The target is an acylphosphatase from Paenibacillus.

Target sequence: MVRKQIVFSGRVQNVGFRLEIYTIAERMKLTGRVQNLNDGSVEVEVQGEEQRISFLVHCMKSLKRASVKKVTMSDLPLNESEKDFTIVK

Starting nanobody, numbered sequentially rather than by an antibody scheme: QVQLVESGGGLVQAGGSLRLSCAASGRTSSIYTTGWFRQAPGKEREIVGAINFRENIEYYADSVRGRVTISRDYAQNTVYLQMNSLKPEDTAVYYCAAGVRPPYYVTITASQYDYWGQGTQVTVSS

Computed backbone of the complex, before any changes:
């Protein structure tokens, strides 16, 4: 069980990117949140099993309708009360 | 076989900046991941940050997040660690390491790195 901050940079806004992240996170039983940032990137805080988080990143890098140029990751403290995954507007 | 040489260490006052270099030679085309580690006296070696060149994925430890950046110069086979807003607790020997296995992601585990430099001392005075 780990929690990570992940920032996806590139052409990643307005291409269904956050919805795809949400869909994969729900399928993989990951909790957290995703939002667009003002600089055009997408930020994810995601919690769960590390291999599943790695799979999510792989899927998003492969998404044909987007162009991920860079991924930046950092560890976060666990949020033991977190039960779902949400899209933040 | 890969050889790594760190440079750029030294004495700096708190709040200052340093740029460390990791020059690679030998079979450098086999390198997938470069990691920066540090070890302070009496402490275990810890990850500072890492970069996977092929996937363009970066990792930074929480203790340095926002204060360090990893970059590279392809032409010179050199990876840099830019450190800003240095604190006395950043005092350590800094090591660069190279992984030649093709991971999906960066690795933060020291035992996953195949080659290591000899280290460069960074000392941050108050």
């Amino acid at each position: 069980m780990v929690r990570k901050q992940i920032v996806f940079s590139g052409r990643v806004q307005n291409v269904g990117f956050r919805l795809e992240i949400y869909t994969i996170a729900e399928r993989m039983k990951l909790t957290g949140r995703v939002q667009n940032l003002n600089d055009g990137s997408v930020e994810v805080e995601v919690q769960g099993e590390e291999q599943r988080i790695s799979f999510l990143v792989h899927c998003m890098k492969s998404l044909k309708r987007a162009s991920v140029k860079k991924v930046t990751m950092s560890d976060l403290p666990l949020n033991e009360s977190e039960k779902d995954f949400t899209i933040v507007k | 076989q890969v050889q790594l040489v760190e440079s750029g260490g030294g004495l700096v006052q708190a709040g200052g900046s340093l740029r460390l270099s990791c020059a690679a030679s030998g079979r450098t085309s086999s390198i997938y991941t470069t990691g920066w580690f540090r070890q302070a006296p009496g402490k275990e070696r810890e990850i500072v940050g890492a970069i996977n060149f092929r996937e363009n994925i970066e990792y930074y430890a929480d203790s340095v997040r926002g204060r360090v950046t990893i970059s590279r110069d392809y032409a010179q086979n050199t990876v840099y660690l830019q450190m800003n807003s240095l604190k006395p607790e950043d005092t350590a020997v800094y090591y660069c390491a190279a992984g030649v296995r093709p991971p999906y992601y960066v690795t933060i585990t020291a035992s996953q790195y195949d080659y290591w430099g000899q280290g460069t001392q960074v000392t941050v005075s108050s």

Nothing here is measured: every structure and every effect on binding is a model's prediction.

The first mutant carries I57K in the binder's CDR2. Its parent, the starting design, has no reliable placement on the target, so I57 has no assignable partners. The mutant looks like a worse binder in the prediction. It cannot be placed either, which leaves the loss unexplained, and I57 stays.

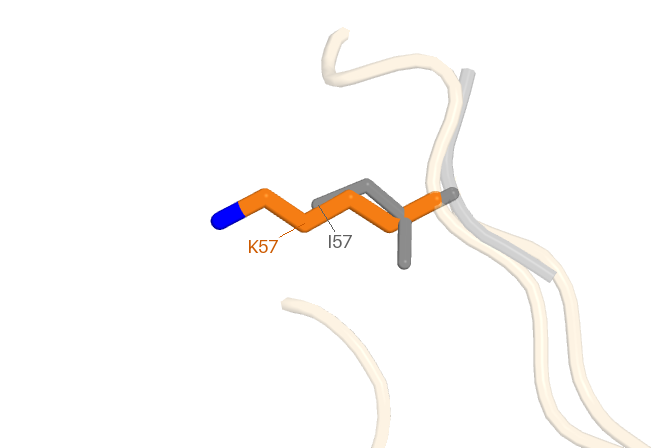
I57K, with the old binder laid onto the new pose, the old side chain gray and the new one orange; target residues, blue in close-ups, are too distant to be drawn. Each close-up shows one of several predicted models, with close polar atoms joined by dashes; the discussion ignores those that don't recur across predictions.

Y59L replaces another CDR2 residue with no defined contacts. As modelled, it is a large gain for binding. The binder now settles on the target, with L59 against target K4 and M73. Leucine plausibly suits the nonpolar surface formed by the methionine and the lysine's carbon chain. This mutant becomes the parent.

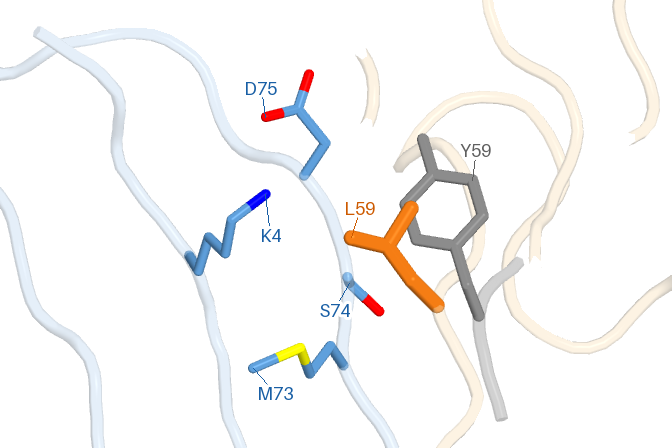
Y59L beside target K4, M73, S74 and D75.

The next mutant combines F53L, the reversion L59Y and, in CDR3, Y104L. In the parent, F53 has no lasting partner, L59 meets target K4 and M73, and Y104 rests on target E50 and Q51. The model expects binding to rise. Y59 now lies against target S74 and D75, hydrogen bonding to D75, while L104 meets target E50 and S54, and L53 stays unengaged. Binder Y105 gains packing and a hydrogen bond with target E50, binder I57 trades target K61 for M73, and binder E58 lets go of target T72. The interface seems to shift as a whole, so no single replacement earns the credit. All three carry forward.

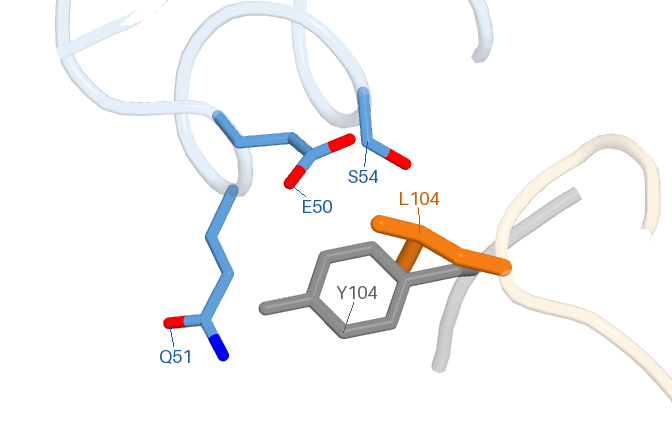
Y104L with target E50, Q51 and S54.

N56D, E58D and Y105S come together. Binder N56 and E58 both lean on target K70, with which E58 forms a salt bridge. Their backbones pair with a target strand, both at V71 and E58 also at M73, and N56 hydrogen bonds to the target's K69 backbone. Binder Y105 covers target K4, E50, S54 and M73. With these replacements installed, the binder is predicted to be inferior. The backbone pairing and the K70 salt bridge survive, but D56 loses target K69 and K70, and S105 only grazes target E50 and Q51. Aspartate lacks asparagine's hydrogen-bond donor, which may contribute. The parent stays.

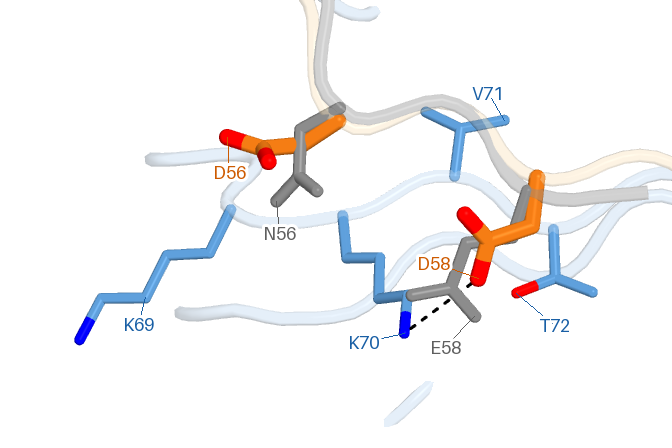
E58D and N56D along target K69, K70, V71 and T72.

Another mutant joins N56D and Y105S with L104Y, replacing the leucine that sits on target E50 and S54. Our calculations indicate that this set strongly disfavors complex formation. No dependable arrangement emerges, so contacts cannot apportion the blame, and the set is dropped.

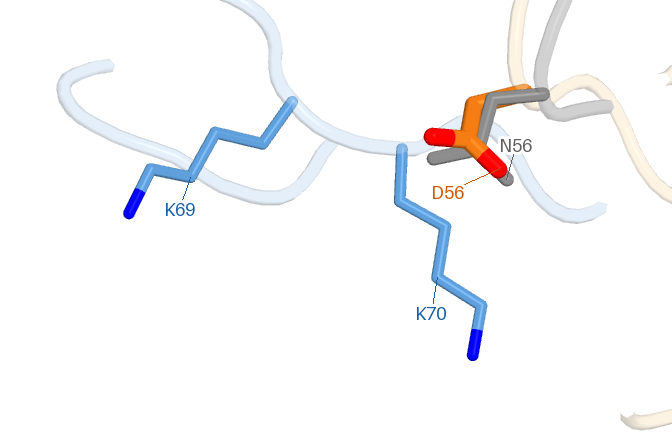
N56D near target K69 and K70.

N56W, L104H and Y105A alter the same positions, the first on the target strand and the others on the helix bearing target E50 and S54. The predicted verdict on binding: much worsened. W56 keeps the contact with target K70 and the backbone bond to V71, but H104 and A105 find no consistent partner. Losing this CDR3 foothold is a likely cause, though not an isolated one. None is kept.

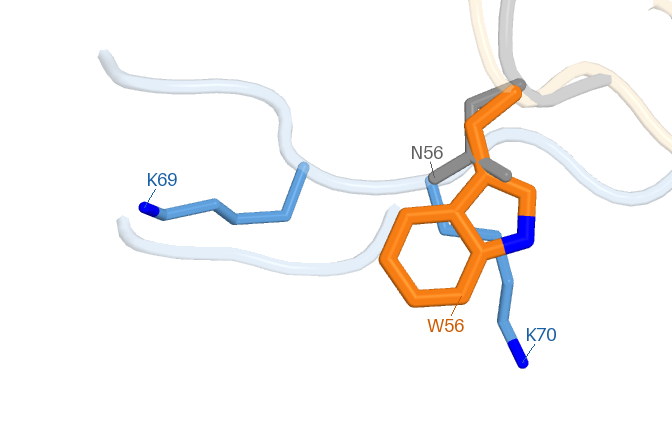
N56W near target K69 and K70.

N56W, I57W and E58R rewrite the stretch that follows the target strand, where binder I57 touches target V71 and M73. This mutant looks like a far worse binder to the model, which cannot settle its position. Two bulky rings may crowd the strand, and arginine may repel target K70. The parent is retained.

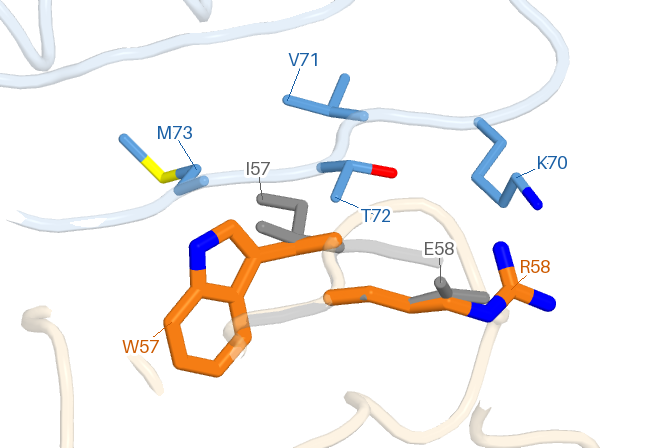
I57W and E58R laid onto the parent's pose, with target K70, V71, T72 and M73.

Y105R alone replaces the ring that spans target K4, E50, S54 and M73. As I read the prediction, it is a loss for binding. R105 touches only target E50, and neighboring binder L104 slips off the helix. A positive charge may fit poorly near target K4 and M73, even with a glutamate close by. Y105 stays.

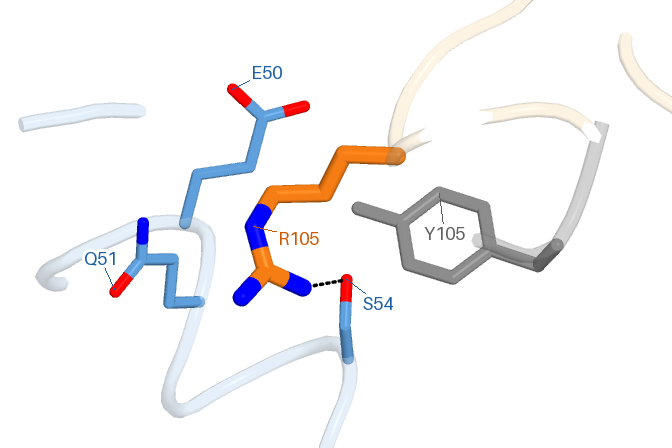
Y105R with target E50, Q51 and S54, the old binder laid onto the new pose.

E58D alone shortens the side chain that lies along target K70 and pairs with its charge. The model expects binding to fall. D58 keeps the salt bridge and backbone bonds and adds a hydrogen bond to target T72, but neither it nor binder N56 now rests against K70. Reach along that lysine may matter more than the extra polar bond. E58 stays.

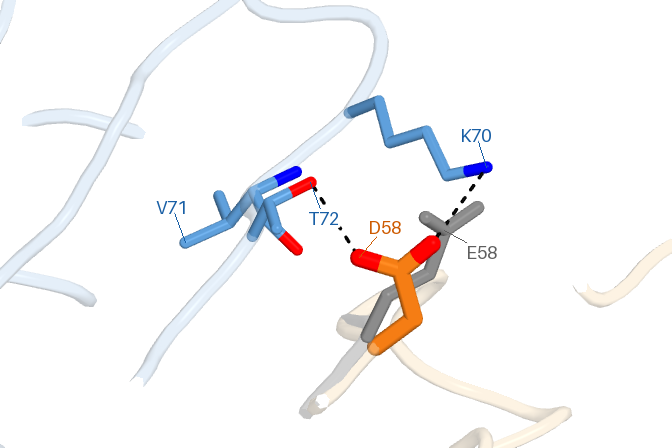
E58D with target K70, V71 and T72.

E55S replaces a CDR2 glutamate that holds target K61 through packing, a salt bridge and a backbone hydrogen bond. With it installed, the binder is predicted to be far inferior. The complex is no longer well defined, perhaps because serine is too short to lie against that lysine. The replacement is discarded.

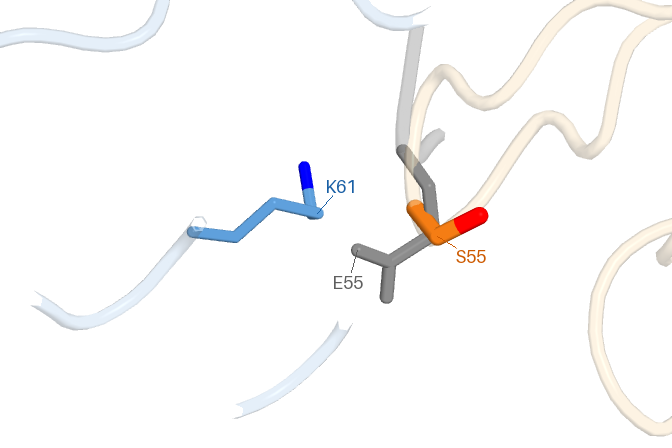
E55S beside target K61.

Y105S now comes by itself, removing the ring that covers target K4 and M73 and hydrogen bonds to E50. Our calculations indicate that it is roughly neutral toward complex formation. S105 still bonds to target E50, and new backbone hydrogen bonds, from binder V106 to target K4 and binder Y60 to target D75, may offset the lost packing. Serine alone therefore seems not to explain the earlier combined losses. The parent is unchanged.

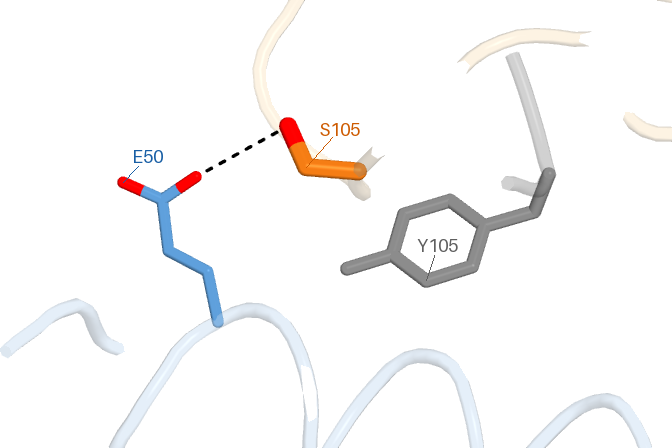
Y105S with target E50, the old binder laid onto the new pose.

Y105S is then combined with E58L and P102K. Binder E58 engages target K70, whereas P102 has no regular partner. The computed verdict on binding: greatly worsened. The mutant has no trustworthy placement and is set aside. Since Y105S is tolerated alone, suspicion falls on the other replacements or on the combination.

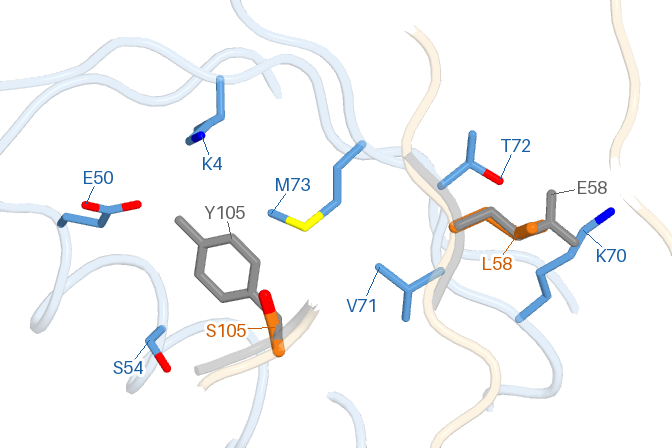
Y105S and E58L laid onto the parent's pose, with target residues including K4, E50, K70 and M73.

E58Q removes the charge that pairs with target K70 while preserving side-chain length. In the model, this mutant looks like neither a better nor a worse binder than the parent. Q58 still lies along K70 and keeps the backbone pairing. Set beside E58D, this suggests that a polar side chain of the same length matters more than the salt bridge. With nothing gained, E58 remains.

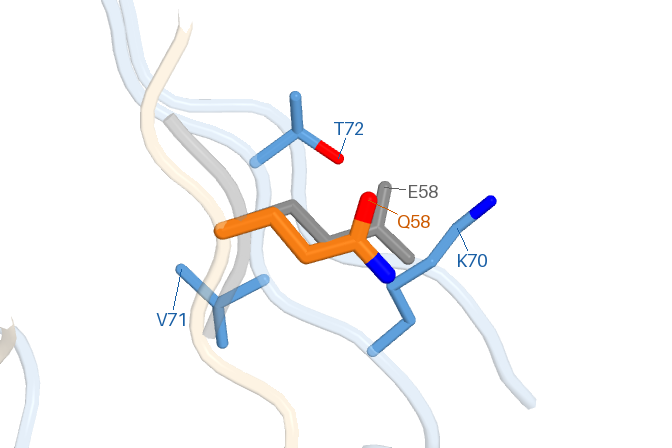
E58Q with target K70, V71 and T72.

Y105M puts a flexible, nonpolar chain where tyrosine contacts target K4, E50, S54 and M73. The way I read the model, it is a large gain for binding. M105 gives up target E50, keeps the other partners and reaches target V57. Binder L104 adds contact with target Q51 and a backbone hydrogen bond to S54, while binder E55 exchanges its salt bridge with target K61 for a hydrogen bond to H58. Methionine probably fits the greasy patch between helix and strand better than rigid tyrosine, small serine or charged arginine. This mutant becomes the parent.

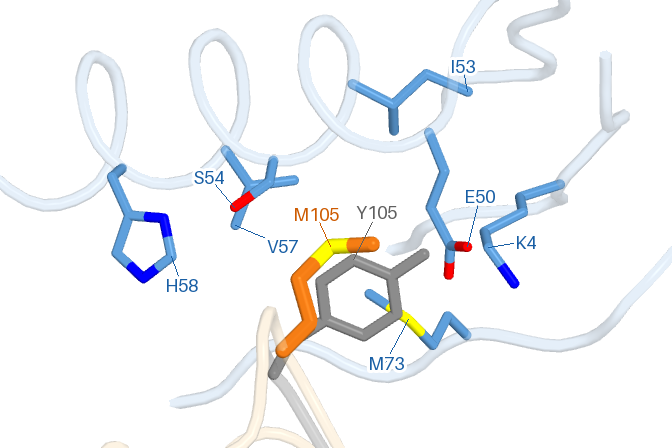
Y105M among target K4, E50, I53, S54, V57, H58 and M73.

Y59D replaces the ring that lies across target M73, S74 and D75 and hydrogen bonds to D75. The model expects binding to fall sharply. No convincing complex forms, plausibly because aspartate removes nonpolar surface and brings a negative charge toward target D75. Y59 stays.

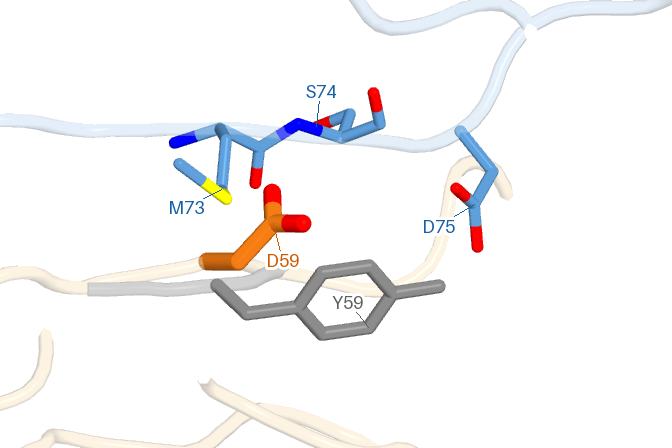
Y59D laid onto the parent's pose, with target M73, S74 and D75.

Y59W offers those same target residues a larger ring. With it installed, the binder is predicted to be about equivalent. W59 loses target S74 but still touches M73 and hydrogen bonds to D75, so another aromatic donor can apparently do tyrosine's job. The parent is kept.

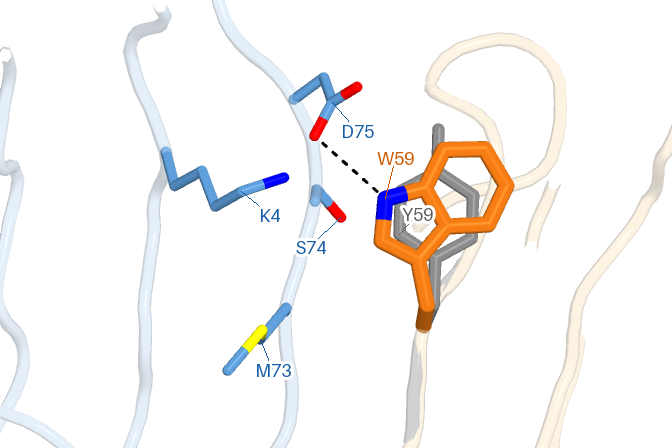
Y59W with target K4, M73, S74 and D75.

E58K reverses the charge of the residue that rests on target K70 and pairs with the backbone at V71 and M73. Our calculations indicate that it strongly disfavors complex formation. The binder loses its defined position, probably through repulsion from target K70, and the replacement is dropped.

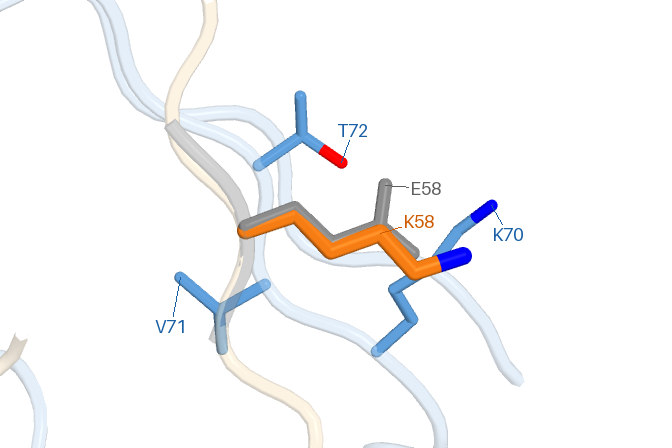
E58K laid onto the parent's pose, with target K70, V71 and T72.

The best design carries F53L, Y104L and Y105M. It has a confidently modelled interface and is predicted to bind far better than the start.

Final sequence: QVQLVESGGGLVQAGGSLRLSCAASGRTSSIYTTGWFRQAPGKEREIVGAINLRENIEYYADSVRGRVTISRDYAQNTVYLQMNSLKPEDTAVYYCAAGVRPPLMVTITASQYDYWGQGTQVTVSS

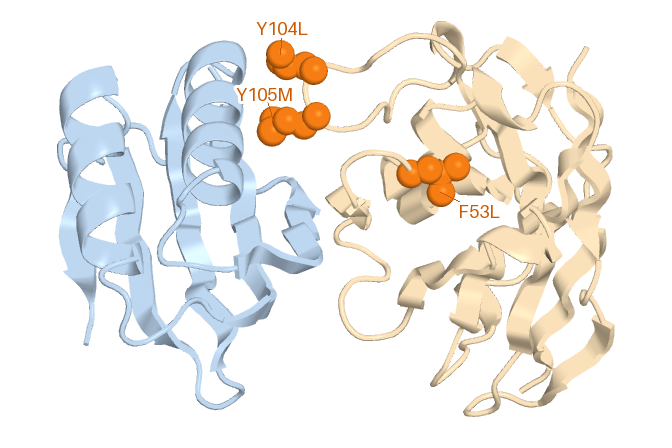
The whole final complex, with the target pale blue, the binder pale orange and the side chains that differ from the start as orange spheres.

Against this target, the predictions favor a binder that pairs its backbone with the target strand at V71 and M73, using binder positions 56, 58 and 60, while CDR3 covers the adjacent helix. In CDR2, they favor glutamate at 55 by target H58 and K61, asparagine at 56 for the target's K69 backbone, and isoleucine at 57 on target V71 and M73, although 56 is never varied alone. Position 58 suits glutamate or glutamine along target K70. In the final setting, 59 suits tyrosine or tryptophan bonded to target D75. Framework R65 adds a hydrogen bond to target Q5.

In CDR3, the clearest predicted preference is methionine at 105, against target K4, S54, V57 and M73. Leucine at 104 fits beside it on the helix, though its evidence comes only from combined replacements. The predictions argue against serine at 55, aspartate or lysine at 58, aspartate at 59 and arginine at 105. A charge that complements a nearby target residue does not appear to make up for lost packing.